User: The target is a 2'-5' RNA ligase from Hydrogenophaga: MGTRHDLYFMLHLPDAIAKAIVCHQRQLNASYRGPSKPMDPDRLHTTLVPLGSYEQRIPLEVLRVARKSGALLDEAPFRVCFDTLQSRGQQRELGTVELAGHGQGVQPLYRLRRQLVDALRQAGWPPECIRQSFYPHITLDYRHEPVGVRRIKPLTWEVTEVQLVDSHYGEGRHEVLARWPLQDRQPSLFD

The starting design is an 89-residue minibinder: MIKILKIKYLGKHYDEEGDYYEFEFEFINEKGEKKEVLVLIDEDDKGKYLDYTIKPSDDVTDDDMEALIKFLNKNPKIIKKIKKLIKEQ

Folding the sequences together gives this model.
Amino acid sequence: MGTRHDLYFMLHLPDAIAKAIVCHQRQLNASYRGPSKPMDPDRLHTTLVPLGSYEQRIPLEVLRVARKSGALLDEAPFRVCFDTLQSRGQQRELGTVELAGHGQGVQPLYRLRRQLVDALRQAGWPPECIRQSFYPHITLDYRHEPVGVRRIKPLTWEVTEVQLVDSHYGEGRHEVLARWPLQDRQPSLFD
Amino acid sequence: MIKILKIKYLGKHYDEEGDYYEFEFEFINEKGEKKEVLVLIDEDDKGKYLDYTIKPSDDVTDDDMEALIKFLNKNPKIIKKIKKLIKEQ
């Protein structure tokens, strides 16, 4: 018997950016005496597309379609900017604290996600299983008292690859199943 | 001062943090300006409360976001309308 597996397309953060986020996690807790469960640096990420939850193991056909979809990506690296620190919800006693972005700072993420959704459809993923909503964010802490909402000094980084990730539910572990580097657009041999 | 003009349900979704509902809100902010935002709504595990997260946008400031969240948390008529819209889907 295995555990529950949650499958995603996601972006793990570069080490330098993860270190900057660790500083935000520490600042968040500098005068705070309540519960806190900071996201481990190697798990810091932005989810692009949820691909379902599976008991015991992920079916091979699901993985095949997902890998085919990732292989269809045709996007150059781009920069993103996250500039808003907020709690997810304000009424729960303990919840998540996250970074989000807006406008042109995250517009390239919406474009990448749209390309992924198109690739999933082309590879045979059922259209009714693709959710339309997208909230680009990075979770900093899982169990924190609400901290409200505020703009912060922008956190900017370059997105250079997309990952297919098996999130082992209950173990707090990400298993990277595949990676696709984003490629600079170069003149093709057919120009 | 905040006035809700329109609420549109956009569907149920999920991420690693759990299930959420997404809505589009049109509202008048505290300065009298018409604004549009997307709002993520989570339910408490016990189903007692709706918890609001406003997606940042160029249209609203962090003051606008905070004020809207406070208004929504104080308005049980909006809570009832949101729950009705979710059930109709």
């Amino acid at each position: 018997m295995g555990t529950r597996h949650d499958l995603y397309f996601m972006l793990h953060l570069p080490d330098a950016i993860a270190k900057a986020i660790v500083c935000h996690q520490r600042q968040l807790n500098a005068s705070y005496r309540g519960p806190s469960k900071p996201m481990d640096p190697d798990r810091l990420h932005t989810t692009l597309v949820p691909l379902g939850s599976y008991e015991q193991r992920i079916p091979l056909e699901v993985l095949r379609v997902a890998r085919k979809s990732g292989a269809l990506l045709d996007e150059a690296p781009f920069r993103v900017c996250f500039d808003t620190l907020q709690s997810r919800g304000q009424q729960r006693e303990l919840g998540t604290v996250e970074l989000a972005g807006h406008g042109q700072g995250v517009q390239p993420l919406y474009r990448l996600r749209r390309q992924l959704v198109d690739a999933l459809r082309q590879a045979g993923w059922p259209p009714e299983c693709i959710r339309q909503s997208f909230y680009p964010h990075i979770t900093l802490d899982y169990r924190h008292e609400p901290v409200g909402v505020r703009r912060i000094k922008p956190l900017t980084w370059e997105v250079t690859e997309v990952q297919l990730v098996d999130s082992h539910y209950g173990e707090g572990r990400h298993e990277v199943l595949a990676r696709w580097p984003l490629q600079d657009r170069q003149p093709s041999l057919f120009d | 001062m905040i006035k809700i003009l329109k609420i549109k349900y956009l569907g149920k979704h999920y991420d690693e943090e759990g299930d959420y509902y997404e809505f589009e809100f049109e509202f008048i902010n505290e300065k009298g300006e018409k604004k549009e935002v997307l709002v993520l709504i989570d339910e408490d595990d016990k189903g007692k409360y709706l918890d609001y997260t406003i997606k940042p946008s160029d249209d609203v400031t962090d003051d606008d976001m905070e004020a809207l969240i406070k208004f929504l948390n104080k308005n049980p008529k909006i809570i009832k309308k949101i729950k009705k819209l979710i059930k109709e889907q």

What is the site like?

Expert: It spans target strands and loops, mixing arginines with aromatic rings and exposed backbone. All structures and binding effects here are computed predictions, not experimental measurements. Each variant makes replacements in the template, the best binder so far.

User: Is the interaction likely to be reinforced by Asp51 to Glu and Lys55 to Glu?

Expert: No, it is predicted to be greatly undermined. Binder Asp51 pairs with target Arg92 and hydrogen-bonds to that loop's backbone, while binder Lys55 bonds to the backbone of target Phe134. The variant cannot be placed reliably. Lengthening one side chain and reversing the other's charge may disrupt both attachments.

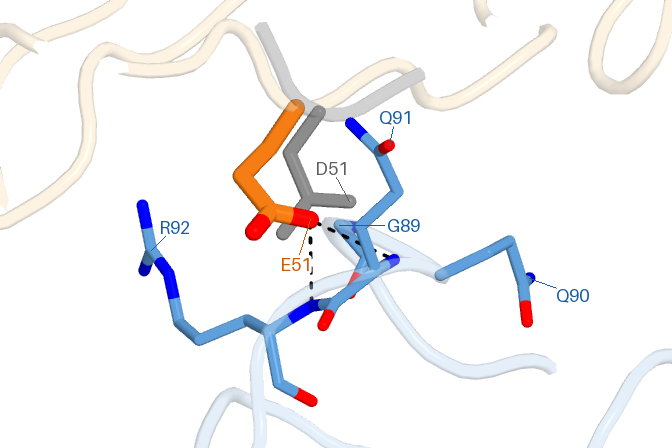
Asp51 to Glu beside target Gly89 through Arg92, with the old side chain gray, the new orange and target residues blue. Dashes in these pictures mark polar contacts in a single prediction; the text goes by what most predictions agree on, which may be fewer bonds.

User: Is the variant with Asp15 to Asn, Glu17 to Ala, Gly18 to Lys and Pro56 to Lys worse at binding than the template?

Expert: Yes, it is predicted to be far worse, with no dependable pose. It removes two acids that pair with target Arg88 and adds a lysine nearby, plausibly turning attraction into repulsion. It also replaces the compact proline resting against target Thr84, Ala100 and His102.

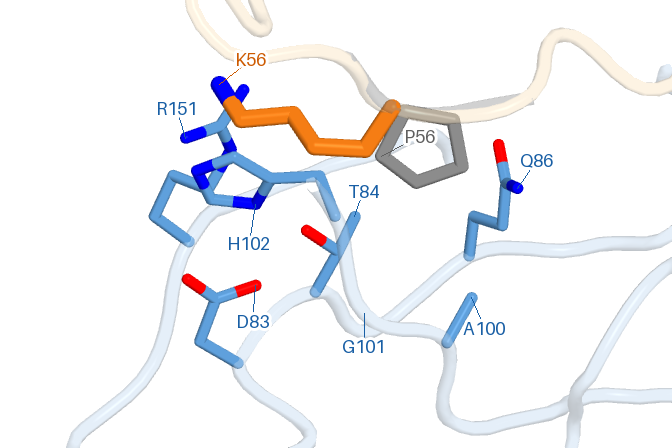
Pro56 to Lys, overlaid on the template's pose, near target Thr84, Ala100 and His102.

User: With Tyr14 to Phe, Asp51 to Leu, Glu66 to Pro and Ile69 to Val, would the complex be more or less stable?

Expert: Much less stable, by prediction, and its arrangement is uncertain. Phenylalanine lacks the hydroxyl for bonding to target Gly52's backbone, leucine cannot pair with target Arg92, and proline may distort the binder's helix. Their effects cannot be separated.

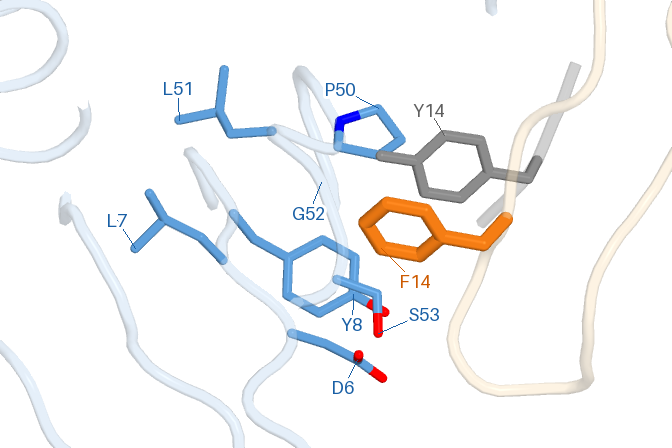
Tyr14 to Phe near target Pro50 and Gly52.

User: Is this binder improved by Lys55 to Tyr and Val60 to Glu?

Expert: It appears not; predicted binding worsens sharply. Binder Lys55 lies along target Tyr135 while bonding to the adjacent backbone, a reach that a rigid ring may not reproduce. Binder Val60 only grazes target Arg151. No trustworthy pose shows what the new residues do.

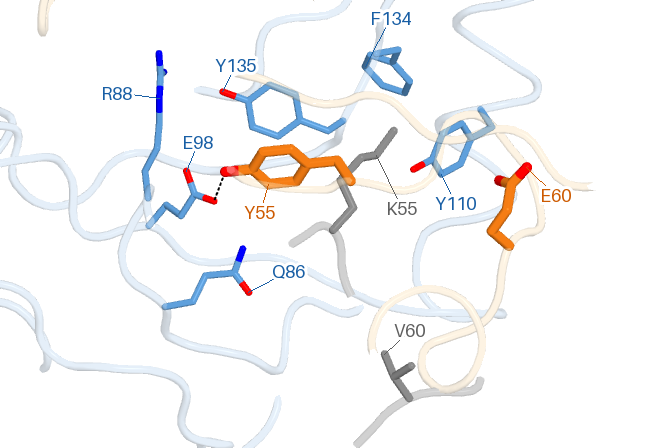
Lys55 to Tyr and Val60 to Glu, with target Phe134 and Tyr135.

User: Is the interaction likely to be reinforced by Leu40 to Ile and Glu66 to Asn?

Expert: Yes, it is predicted to be reinforced, and this becomes the template. Binder Ile40 keeps leucine's contact with target Tyr135. Where binder Glu66 hardly reaches target Val149, asparagine rests against it and hydrogen-bonds to its backbone. That bond may explain the gain, though neither replacement is tested alone.

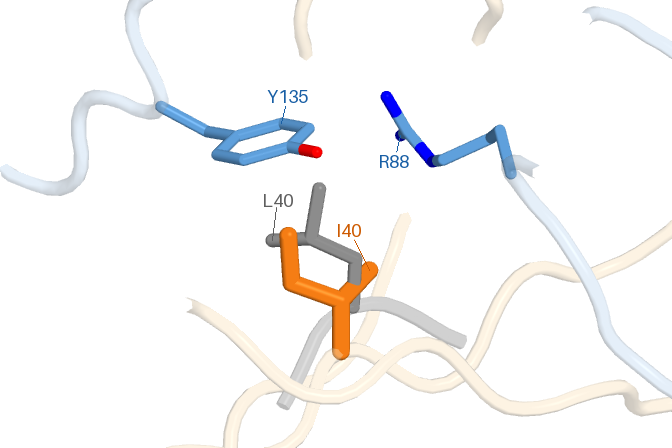
Leu40 to Ile near target Arg88 and Tyr135.

User: Is the variant with Ile54 to Val and Ile69 to Lys worse at binding than the template?

Expert: Yes, it is modelled as far worse. Binder position 54 keeps its backbone bond to target Gln86, and the lysine adds bonds to target Gln86 and Ser87. Elsewhere, binder Tyr20 loses its bond to target Ser133, but the contacts do not clearly explain the drop.

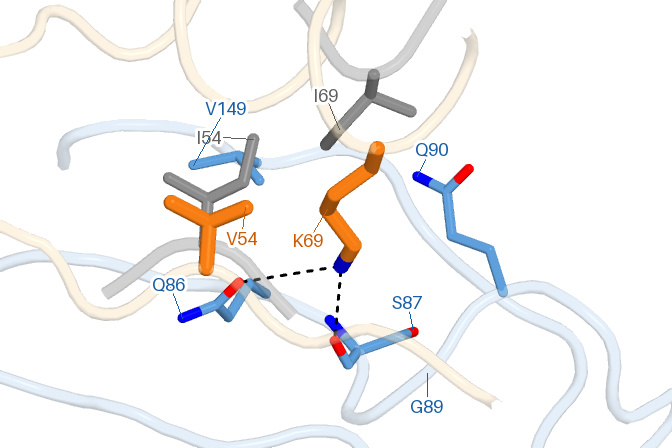
Ile69 to Lys and Ile54 to Val near target Gln86, Ser87 and Gln90.

User: If Tyr14 to Arg and Glu22 to Asp went in, would the complex be more or less stable?

Expert: Much less stable in the prediction. Binder Tyr14 lies against target Pro50, Cys129 and Arg131. Arginine gives up that packing and sits near target Arg131, probably repelling it. Binder Asp22 retains the hydrogen bond to target Ser133.

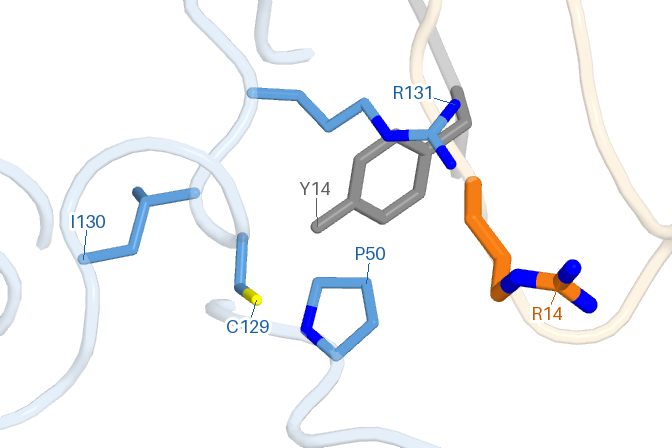
Tyr14 to Arg near target Pro50, Cys129 and Arg131.

User: Is this binder improved by Lys55 to Phe and Met65 to Leu?

Expert: It appears not; expected binding falls steeply, leaving no clear pose. A phenylalanine side chain cannot hydrogen-bond to target Phe134's backbone, and branched leucine may fit target Val149 less well than flexible methionine.

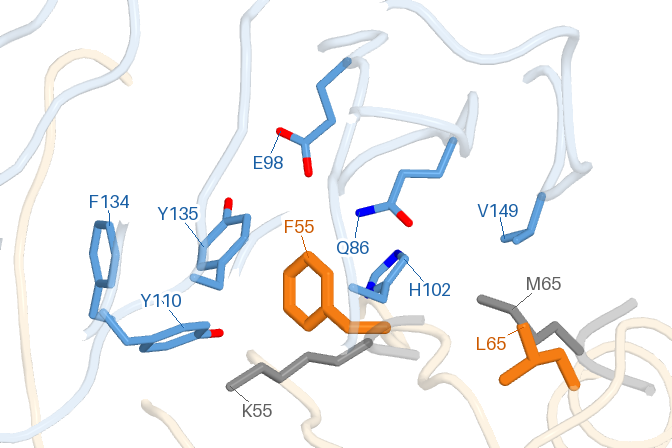
Lys55 to Phe and Met65 to Leu, with target Phe134, Tyr135 and Val149.

User: Are Glu17 to Ser, Glu22 to Gln, Asp51 to Glu and Asp58 to Ser likely to reinforce the interaction?

Expert: No, they are predicted to undermine it severely, and placement is unreliable. Binder Glu17's salt bridge to target Arg88 is removed, and binder Asp58's bond to target His102 is put at risk. Glutamate at binder position 51 again preserves charge but may be too long for the target loop.

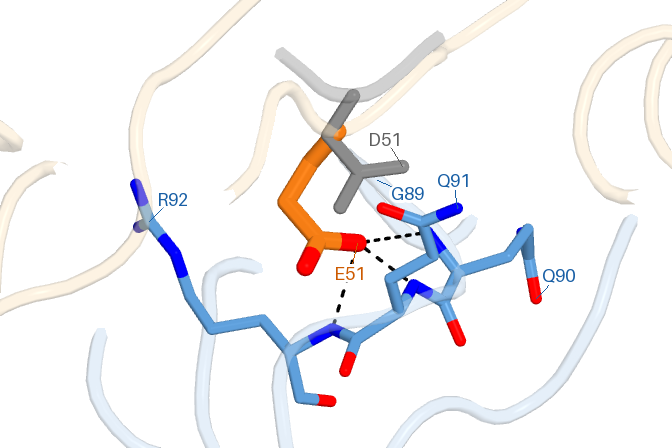
Asp51 to Glu near target Gln90, Gln91 and Arg92.

User: Is the variant with Asn66 to Asp and Asn73 to Leu worse at binding than the template?

Expert: Yes, it is computed to be far worse. Binder Asp66 loses the bond to target Val149's backbone, perhaps because aspartate lacks asparagine's hydrogen-bond donor. Binder Leu73 makes closer contact with target Gln91, apparently without compensating.

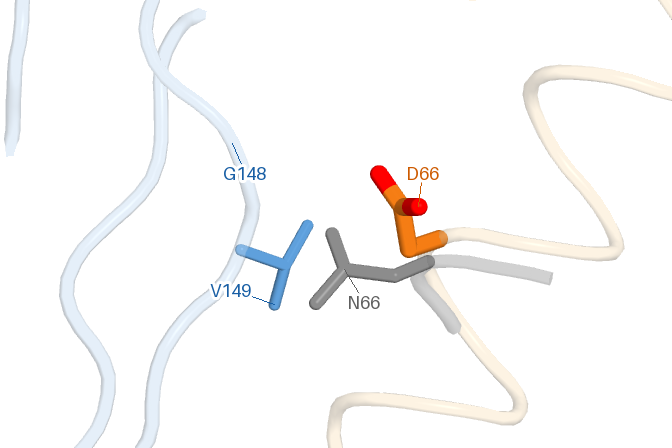
Asn66 to Asp near target Gly148 and Val149.

User: With Leu50 to Lys, Pro56 to Met, Val60 to Ala and Asn73 to Asp, would the complex be more or less stable?

Expert: It is predicted to be much less stable, with no settled arrangement. Binder Leu50 and Asn73 only brush the target, and binder Val60 bonds through its backbone. Losing proline's rigidity and its fit against target Ala100 and His102 is therefore a plausible cause.

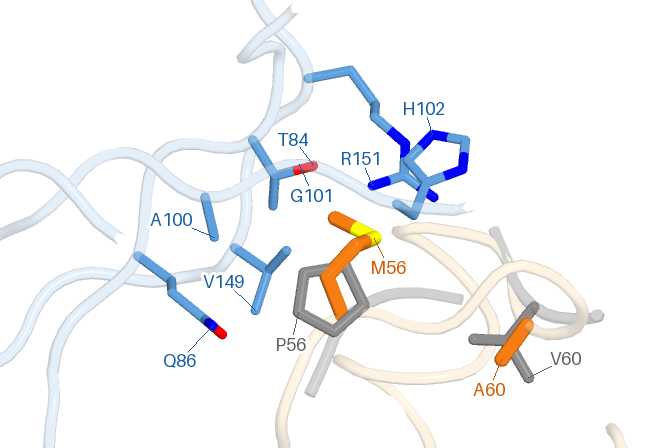
Pro56 to Met and Val60 to Ala, overlaid on the template's pose, near target Ala100, His102 and Arg151.

User: Is this binder improved by Glu16 to Trp, Glu17 to Asp, Tyr20 to Phe and Tyr52 to Phe?

Expert: It appears not; modelled binding worsens greatly, and the binder shifts. Its residue 16 leaves target Tyr8, Thr47 and His137 for Arg114, while its residue 17 trades target Arg88 for Arg113. The former tyrosine positions lose bonds to target Ser133 and Gln90. Bulky tryptophan may not fit the original site.

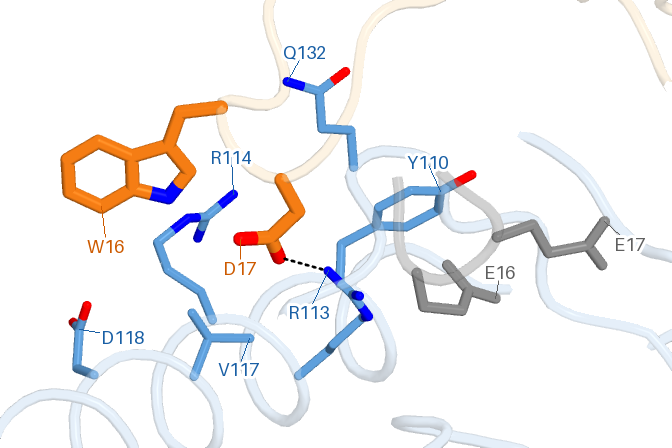
Glu17 to Asp and Glu16 to Trp near target Arg113 and Arg114, with the old binder overlaid on the new pose.

User: Is the interaction likely to be reinforced by Lys12 to Ala and His13 to Arg?

Expert: No, it is expected to be badly undermined. Binder Arg13 still touches target Ser133 but loses histidine's bond to its backbone, and binder Ala12 gives up a glancing contact with target Arg131. Binder Tyr14 also leaves target Pro50, suggesting that the strand sits less well.

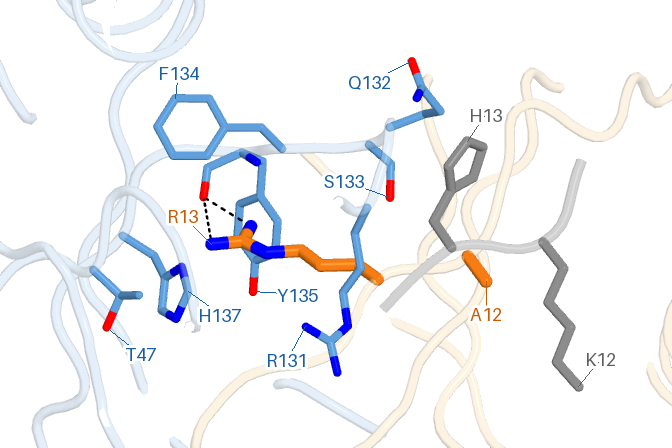
His13 to Arg and Lys12 to Ala near target Arg131 and Ser133.

User: Is the variant with His13 to Leu, Glu17 to His, Asp19 to Glu and Tyr52 to Phe worse at binding than the template?

Expert: No, it is predicted to be better and becomes the template. Binder Leu13 exchanges a hydrogen bond for packing across target Ser133, Phe134 and Tyr135. Binder His17 gives up the salt bridge but nestles among target Arg88, Thr96 and Tyr142 and bonds to target Thr139. The longer binder Glu19 reaches target Arg131, while binder Phe52 loses most of tyrosine's contact. Broader packing and the new charge pair may together outweigh the losses.

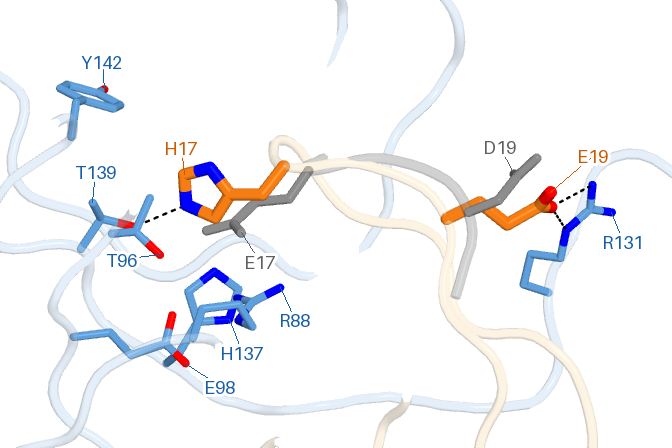
Glu17 to His and Asp19 to Glu, with target Arg88, Arg131, Thr139 and Tyr142.

User: If Tyr20 to Phe and Val60 to Glu went in, would the complex be more or less stable?

Expert: Much less stable, as modelled. Binder Phe20 still leans on target Arg88 but loses tyrosine's hydrogen bond, and binder Glu60 gains only a faint contact with target Arg151. These small changes do not fully explain the decline.

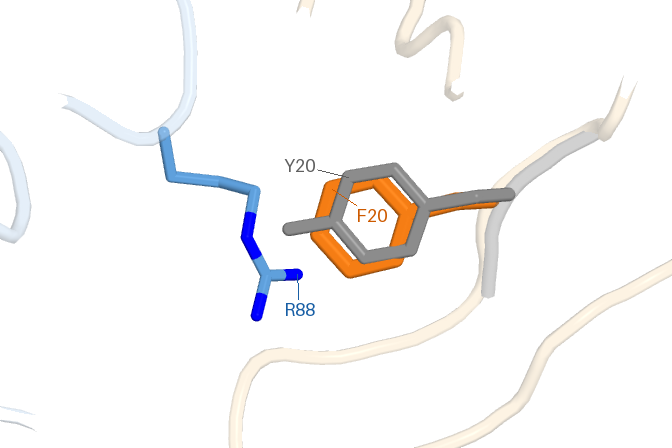
Tyr20 to Phe beside target Arg88.

User: Is this binder improved by Lys12 to Glu and Asp62 to Ala?

Expert: It appears so; predicted binding improves, and both are kept. Binder Glu12 turns a like-charge encounter with target Arg131 into a salt bridge, retaining the backbone bond to target Ser133. Binder Ala62 loses its bond to target Arg151 but still touches target Val149 and Arg150. The charge reversal plausibly helps, though it is not isolated.

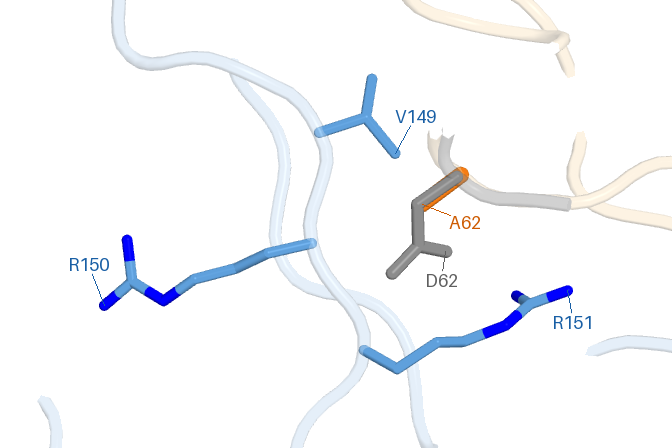
Asp62 to Ala near target Val149, Arg150 and Arg151.

User: Which design is best overall?

Expert: This latest template, predicted to bind far better than the start, with a confidently modelled interface: MIKILKIKYLGELYDEHGEYYEFEFEFINEKGEKKEVLVIIDEDDKGKYLDFTIKPSDDVTADDMNALIKFLNKNPKIIKKIKKLIKEQ

It carries Lys12 to Glu, His13 to Leu, Glu17 to His, Asp19 to Glu, Leu40 to Ile, Tyr52 to Phe, Asp62 to Ala and Glu66 to Asn.

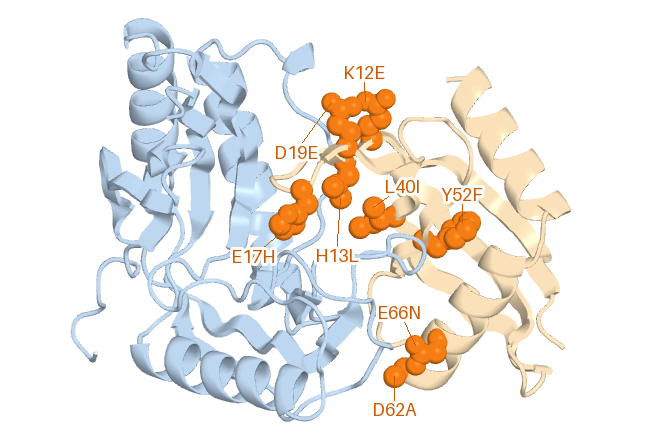
The final complex, with the target pale blue, the binder pale orange and side chains that differ from the start as orange spheres.

User: What does this target want from a binder?

Expert: The predictions favor acids facing its arginines: binder Glu12 and Glu19 at target Arg131, binder Asp15 at target Arg88, and binder Asp42 and Asp51 at target Arg92. For packing, they favor the binder's nonpolar Leu13 and Ile40, the rings of Tyr14, His17 and Tyr20, and compact Pro56. Binder Lys55 and Asn66 supply hydrogen bonds to target backbone.

Because replacements come in groups, individual cautions are inferences. In the binder, the predictions argue against positive charge near target Arg131, bulk at position 16, glutamate at 60, and replacing Asp51, Lys55 or Pro56.